The target is the Tat pathway signal sequence domain protein from Coriobacteriales.

Target sequence: MGNLTRRNFVLGSLGVASMFGLAACGGNATTESQELSQEEMLEQAEELDLEAFHEMDSENEAKAKQEYDGKIFRCTAIIGDINPTYVRVGQVILGQFCNTLCVELSEDELASLSKEQEITVCGKFQYVQVESRLVDAFIVE

Starting nanobody, numbered sequentially along the chain: EVQLVESGGGLVQAGGSLRLFCAASGFTFSTSIFAWLRQAPGKRREWVAMIFPGGSTLYADSVKDRFTISRDNAKNTVSLQMNSLKPEDTAIYFCAANVLINPERGLYEDHWGQGTQVTVSS

This is the structural model for those sequences.
């Protein structure tokens, strides 16, 4: 009785077109939501300080994960290695490419990049012990 | 005004050890990034080691586990401990710093010292 009522309430919200009156959202909203999603990411984005992240990570990996993982960042960095599914970005300090991060971008975005140029990207931070990355990322013009 | 002065270079036999020092003045030491670079005769200058304000370090593969960079914020010095030296380590060694020169504009600038000669005989 209670379980069915609760399940039916949620699944009855699937009750067709009127709870998918969120469906009125669906058709047009899906397209608009996708565009607003990038805009929403930019509005939420904090500025990623690559030096600060790597300093914290070198001192305490657990703290670095806790502070950075899952957050949305905007990051301006120098383009390094360009691969079919991601680009490695970082800083050039005293002639050395360091403080790197991988950024997953679309094929078209990756094909447009050139090594050693500056890029600004926005994405969701995914902590990885070997080399962290930005996922769901896109180029910010 | 910015000064980086290297010392501790000299002649040493292969397998030996040597410690280089870099005295820094004219800028805020504790927030600066420091590196050692080297240049062998007829070769391009190459990066050796780097140390960040928080104490993290990076090393070129050719010196990893043999060289140790360190910093002493109280004495405004950076050092390079070089162990298990090889003839191919023969070079002029330069101390370098990435320094904040304009806090209002957030401008950083790279500076190099004059270098100190290290010669490793076989």
């Amino acid at each position: 009785m209670g379980n069915l009522t609760r399940r039916n309430f949620v699944l009855g919200s699937l009750g067709v077109a009127s709870m998918f009156g969120l469906a009125a959202c669906g058709g047009n909203a899906t397209t608009e939501s996708q565009e607003l999603s990038q805009e929403e990411m930019l509005e939420q984005a904090e500025e990623l300080d690559l030096e600060a992240f790597h300093e914290m990570d070198s001192e305490n990996e657990a703290k670095a994960k806790q502070e950075y993982d899952g957050k949305i960042f905007r990051c301006t960095a120098i383009i390094g290695d360009i691969n079919p599914t991601y680009v490695r970005v970082g800083q050039v300090i005293l002639g050395q490419f360091c403080n790197t991060l991988c950024v997953e971008l679309s094929e078209d975005e990756l094909a447009s990049l050139s090594k050693e140029q500056e890029i600004t990207v926005c994405g969701k931070f995914q902590y990885v012990q070997v080399e962290s990355r930005l996922v769901d990322a896109f180029i910010v013009e | 005004e910015v000064q980086l002065v290297e010392s501790g270079g000299g002649l040493v036999q292969a397998g030996g050890s040597l410690r280089l020092f870099c005295a820094a003045s004219g800028f805020t030491f504790s927030t600066s990034i420091f590196a050692w670079l080297r240049q062998a005769p007829g070769k391009r200058r190459e990066w050796v080691a780097m140390i960040f304000p928080g104490g993290s370090t990076l090393y070129a593969d050719s010196v990893k586990d043999r060289f140790t960079i360190s910093r002493d914020n109280a004495k405004n010095t950076v050092s390079l401990q070089m162990n298990s030296l090889k003839p191919e380590d023969t070079a002029i060694y330069f101390c370098a710093a990435n320094v904040l020169i304009n806090p209002e504009r957030g401008l950083y600038e790279d500076h190099w010292g004059q270098g100190t000669q290290v010669t490793v005989s076989s």

All structures and binding outcomes here are computed predictions, not measurements.

## Variant 1: N98Y

N98, in the nanobody's CDR3, rests against target I93 and L94. With N98Y, the design is expected to be a weaker binder, so the starting sequence remains the incumbent, the best design so far. No reliable pose emerges, but the aromatic ring may be too bulky here.

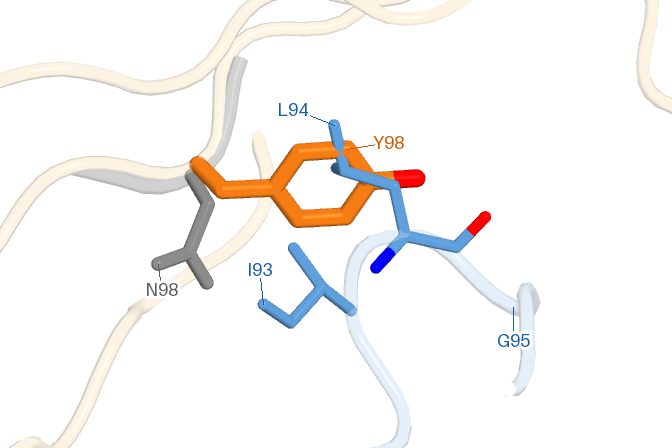
N98Y laid onto the earlier pose near target I93 and L94, with the old side chain gray, the new one orange and target residues blue. Only one of the repeated predictions is pictured each time, with dashes for its possible hydrogen bonds; the description keeps to bonds found in a majority of the models.

## Variant 2: F52G

F52G removes a CDR2 ring that lies against target E51. The prediction is a weaker binder, and F52 stays. The variant cannot be placed confidently; glycine probably gives up useful packing and loosens the loop.

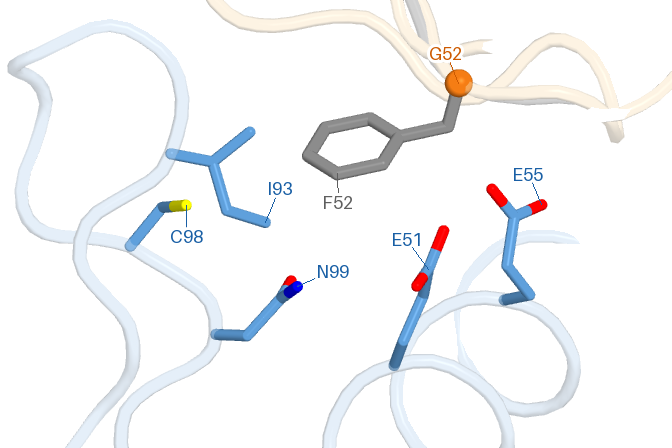
F52G on the earlier pose, near target E51, I93, C98 and N99.

## Variant 3: S56R and A97K

S56R replaces a CDR2 serine hydrogen-bonded to target E55, while A97K replaces a CDR3 alanine that grazes target L94. The pair is expected to weaken binding and is dropped. Without a dependable pose, neither long, positive side chain can be singled out as the cause.

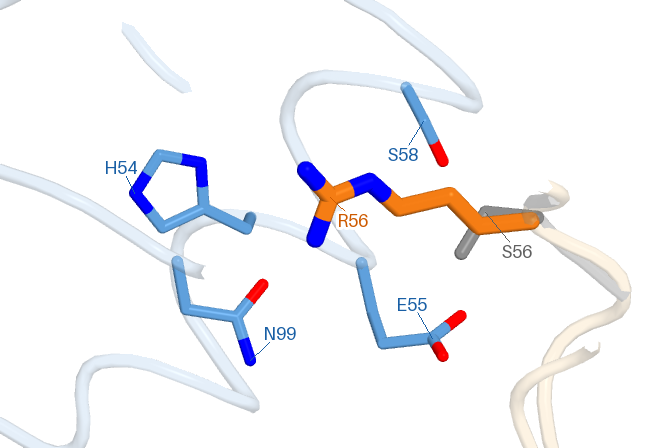
S56R on the earlier pose, beside target H54, E55, S58 and N99.

## Variant 4: P53K

P53K changes a CDR2 proline that only brushes target E51 and E55. This variant is expected to be a much stronger binder and becomes the incumbent.

K53 packs against target E51 and forms a salt bridge with it. The pose shifts, and binder F52 gains contact with target C98. A positive charge likely suits this acidic helix, though releasing proline's backbone constraint may also help.

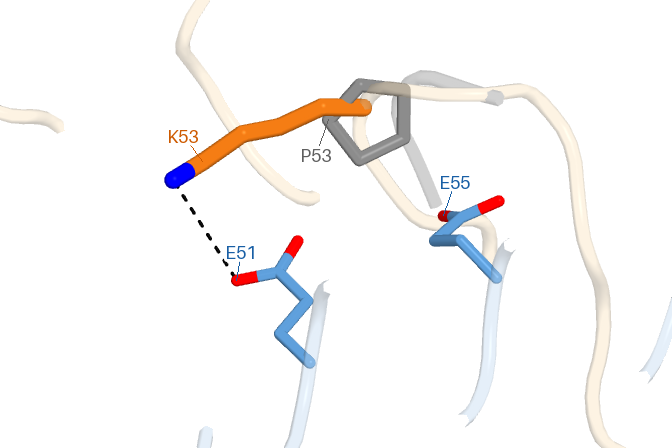
P53K beside target E51 and E55.

## Variant 5: D110T

In CDR3, D110 leans on target L94. D110T leaves predicted binding about the same and is not adopted. Threonine still meets L94, while binder A96 loses its contact with that leucine. The negative charge at 110 therefore seems dispensable in this design.

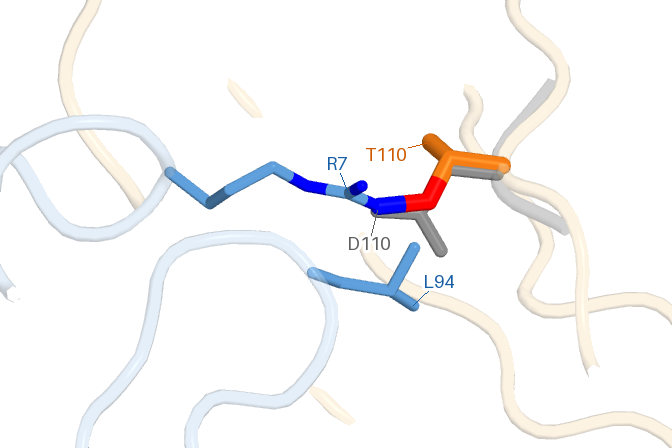
D110T near target R7 and L94, with the old binder laid onto the new pose.

## Variant 6: F52Y

F52Y adds a hydroxyl to the CDR2 ring, which now touches target E51, C98 and N99. A weaker binder is expected, so phenylalanine is retained.

Y52 packs against target N99 and hydrogen-bonds to it, but the pose moves, the ring leaves E51 and C98, and binder S56 loses its bond to target E55. The new hydrogen bond apparently costs more than it returns.

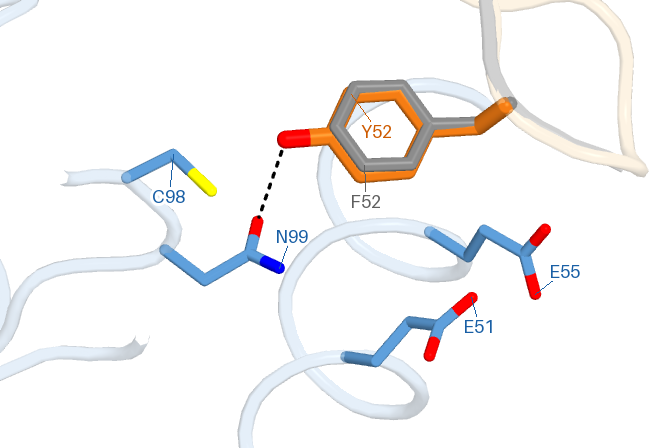
F52Y among target E51, E55, C98 and N99, overlaid in the new pose.

## Variant 7: N98V

N98V puts a hydrophobic residue where the CDR3 asparagine meets target I93 and L94. The variant is expected to bind more weakly and is set aside.

V98 keeps only the L94 contact. In the shifted pose, binder K53 gains a backbone hydrogen bond to target E55, but binder A35 loses touch with L94. Valine branches close to the backbone, which may fit poorly even beside hydrophobic partners.

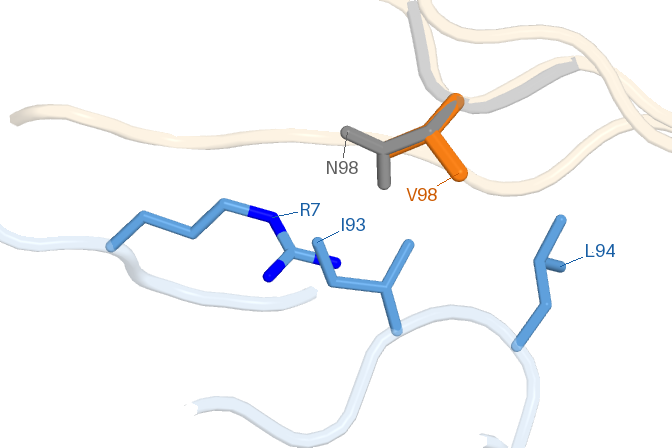
N98V near target R7, I93 and L94, overlaid in the new pose.

## Variant 8: A35Y

The methyl group of A35, in CDR1, sits against target L94. A35Y is expected to give a far weaker binder, and alanine stays. There is no trustworthy pose, but tyrosine plausibly fills the space that the target's leucine needs.

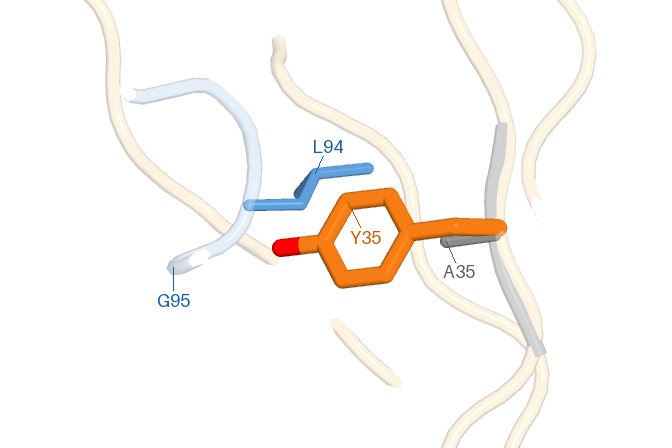
A35Y on the earlier pose, beside target L94 and G95.

## Variant 9: A35D and G55P

A35D charges the CDR1 position touching target L94, and G55P stiffens CDR2 where it skims target E55. Predicted binding falls sharply, so neither is kept. The complex cannot be modelled with confidence. Burying a charge against leucine could be costly, as could forcing proline into a glycine's place.

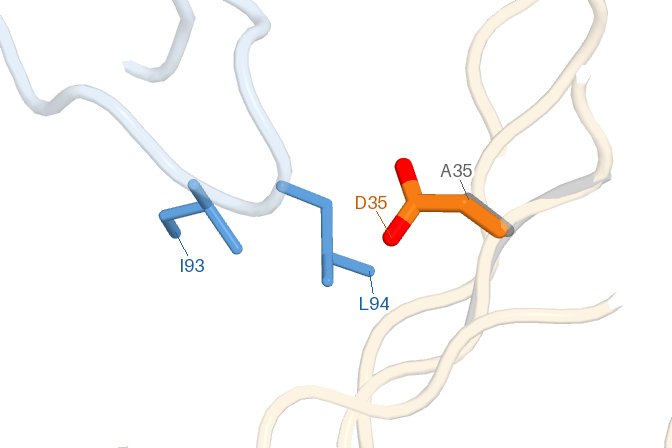
A35D on the earlier pose, beside target I93 and L94.

## Variant 10: N98I

N98I again replaces the CDR3 asparagine lying against target I93 and L94. The result is expected to be a much weaker binder, and the incumbent stands. No convincing pose is found. Isoleucine shares valine's early branching and lack of polarity, either of which may be unwelcome here.

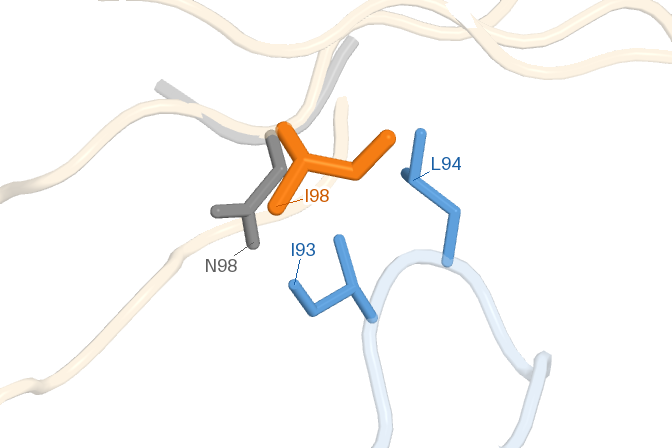
N98I on the earlier pose, next to target I93 and L94.

## Variant 11: F34Y and D110K

F34Y alters a CDR1 residue in marginal contact with target L94, while D110K reverses the charge of a CDR3 residue packed against it. Together they are expected to bind far more weakly and are discarded. With no reliable pose, the cause stays open, although repulsion between K110 and nearby target R7 is conceivable.

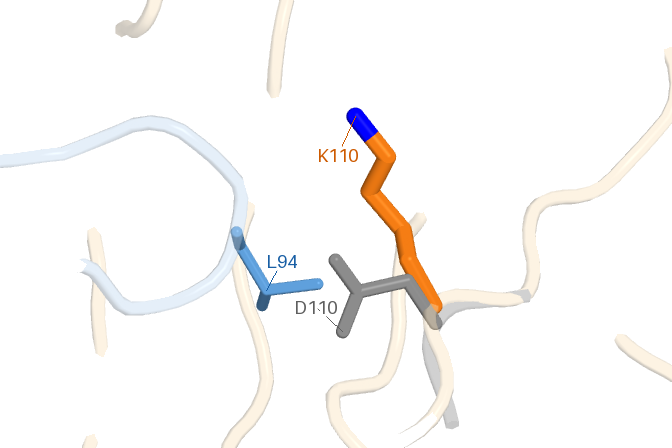
D110K on the earlier pose, next to target L94.

## Variant 12: S56Y

S56Y enlarges the CDR2 serine that hydrogen-bonds to target E55. This design is expected to be a stronger binder, and S56Y joins P53K in the incumbent.

Y56 lies across target H54, E55 and S58 and hydrogen-bonds to target N99. As the pose adjusts, binder F52 trades target C98 for I93, binder L58 reaches C98, and binder D110 forms a backbone-to-backbone hydrogen bond with target N3. Tyrosine probably helps by covering the helix while linking to the neighboring loop.

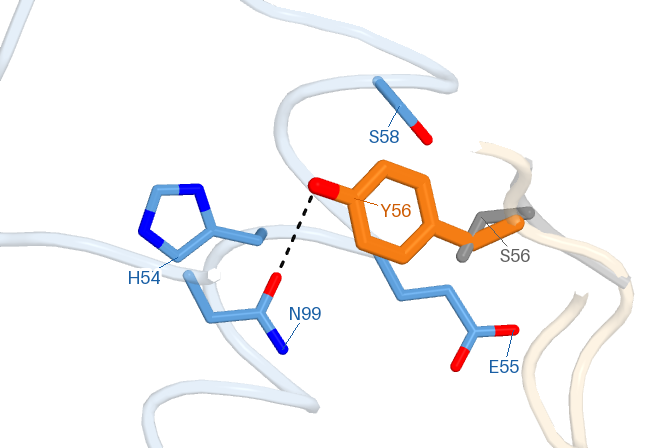
S56Y with target H54, E55, S58 and N99, overlaid in the new pose.

## Variant 13: F52L and D110G

F52L replaces the CDR2 ring touching target E51, I93 and N99. D110G strips the side chain from a CDR3 residue that contacts target L94 and bonds through its backbone to target N3. A much weaker binder is predicted, leaving the incumbent unchanged. No pose is dependable; lost aromatic packing, a floppier CDR3 or both could be responsible.

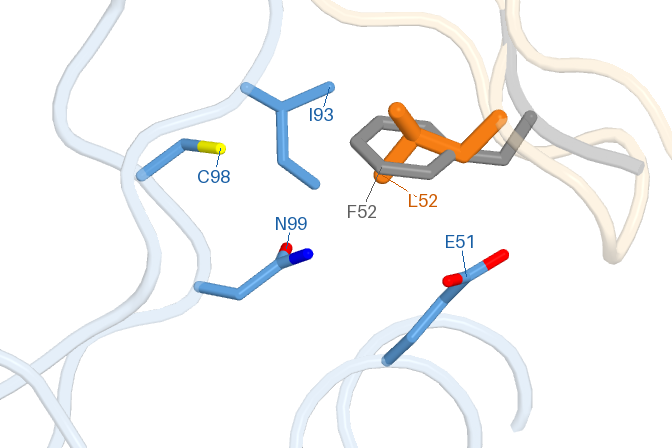
F52L on the earlier pose, among target E51, I93, C98 and N99.

## Variant 14: Y56T

Y56T shrinks the CDR2 tyrosine that covers target H54, E55 and S58 and bonds to N99. The variant is expected to be a weaker binder, so Y56 remains.

T56 hydrogen-bonds to target E55, as serine did, while binder F52 and L58 lose target I93 and C98, respectively. A small hydroxyl-bearing residue seems unable to match the ring's reach.

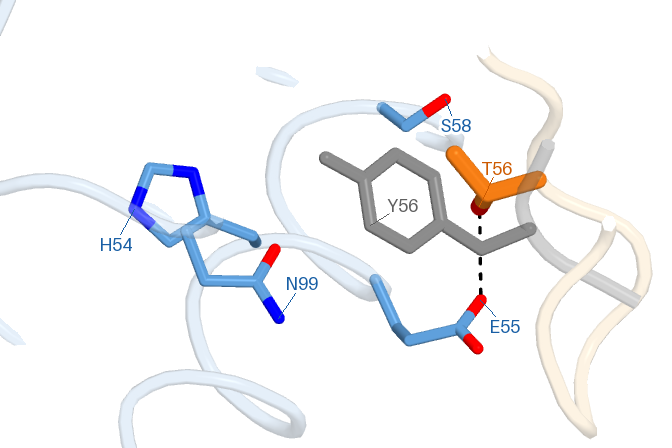
Y56T beside target H54, E55, S58 and N99.

## Variant 15: S32A and L58I

S32A changes a CDR1 serine with no consistent target contact, and L58I reshapes the CDR2 leucine resting on target C98. The prediction is a stronger binder, and both substitutions enter the incumbent.

A32 likewise makes no lasting contact, I58 only grazes target Q96 and C98, and binder F52 regains C98. These contacts do not clearly explain the gain, and neither substitution can be credited alone.

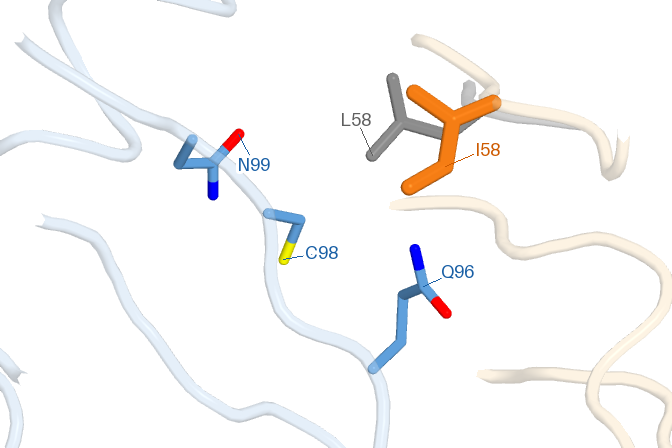
L58I near target Q96, C98 and N99.

## Variant 16: G54P and D110S

G54P replaces a CDR2 glycine lightly touching target E55, and D110S shortens the CDR3 aspartate against target L94. Binding is expected to be far weaker, and both are rejected. No credible pose is available. Since threonine is tolerated at 110 in variant 5, loop distortion by proline is the likelier, though unproven, cause.

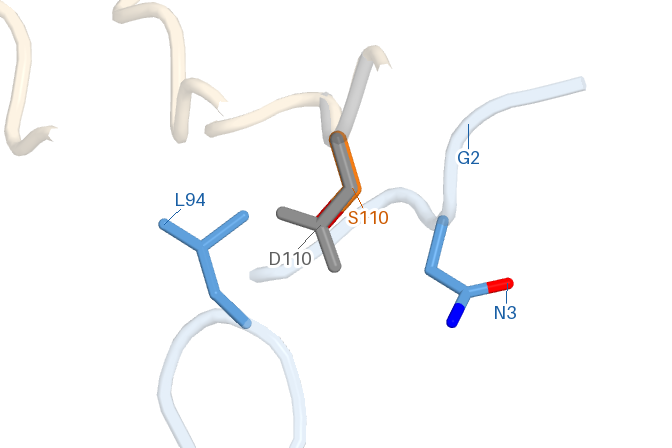
D110S on the earlier pose, near target G2, N3 and L94.

## Variant 17: N98E

N98E makes the CDR3 residue against target I93 and L94 longer and acidic. The variant is expected to bind about as well as the incumbent and is not carried forward.

E98 keeps L94, gives up I93 and forms a salt bridge with target R7. Binder I58 and L107 gain packing against target C98 and R6, respectively, while binder F52 loses C98. The gains and losses may simply cancel.

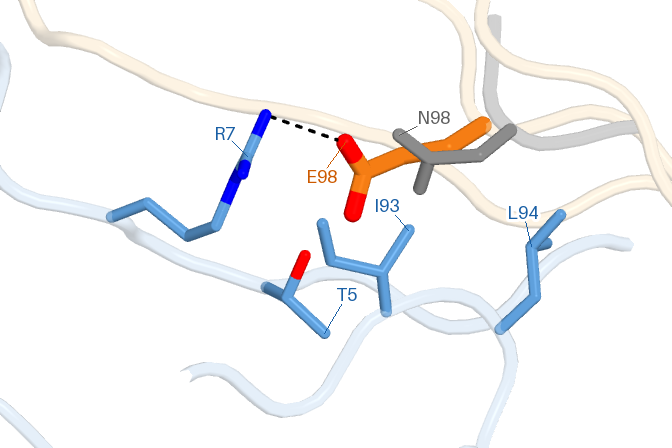
N98E among target T5, R7, I93 and L94.

## What the predictions favor

The best design is variant 15, carrying S32A, P53K, S56Y and L58I. It is expected to be a much stronger binder than the starting nanobody, and its interface is modelled with moderate confidence.

Final sequence: EVQLVESGGGLVQAGGSLRLFCAASGFTFSTAIFAWLRQAPGKRREWVAMIFKGGYTIYADSVKDRFTISRDNAKNTVSLQMNSLKPEDTAIYFCAANVLINPERGLYEDHWGQGTQVTVSS

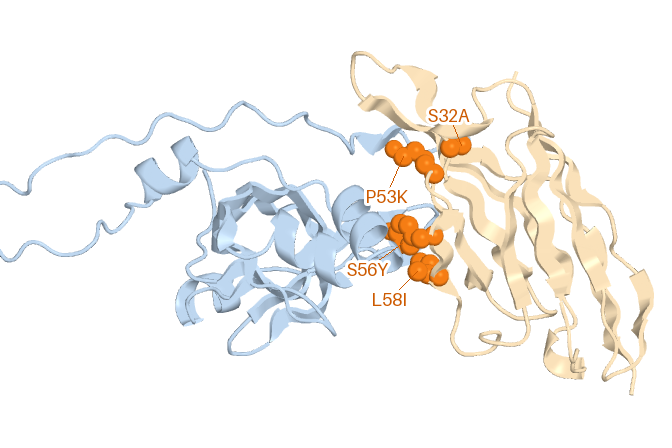
The final complex, with the target pale blue, the binder pale orange and side chains that differ from the start as orange spheres.

Around target I93, L94 and Q96, the predictions favor preserving the packing supplied by binder I33, A35, W47, M50, A96, N98 and D110, with W47 also hydrogen-bonding to Q96. Position 35 appears to need a small side chain. Position 98 accepts polar asparagine or glutamate, whereas tyrosine, valine and isoleucine are disfavored. Position 110 tolerates aspartate or threonine.

Along the target helix from E51 to S58, and at nearby C98 and N99, the predictions favor two CDR2 rings: phenylalanine at 52 and tyrosine at 56. Lysine at binder position 53 brings the largest predicted gain, although its salt bridge is not among the final design's contacts. Bulk at binder position 35 and small residues at 52 or 56 are best avoided. Prolines at binder positions 54 and 55 also look risky, though each is tested only alongside another substitution.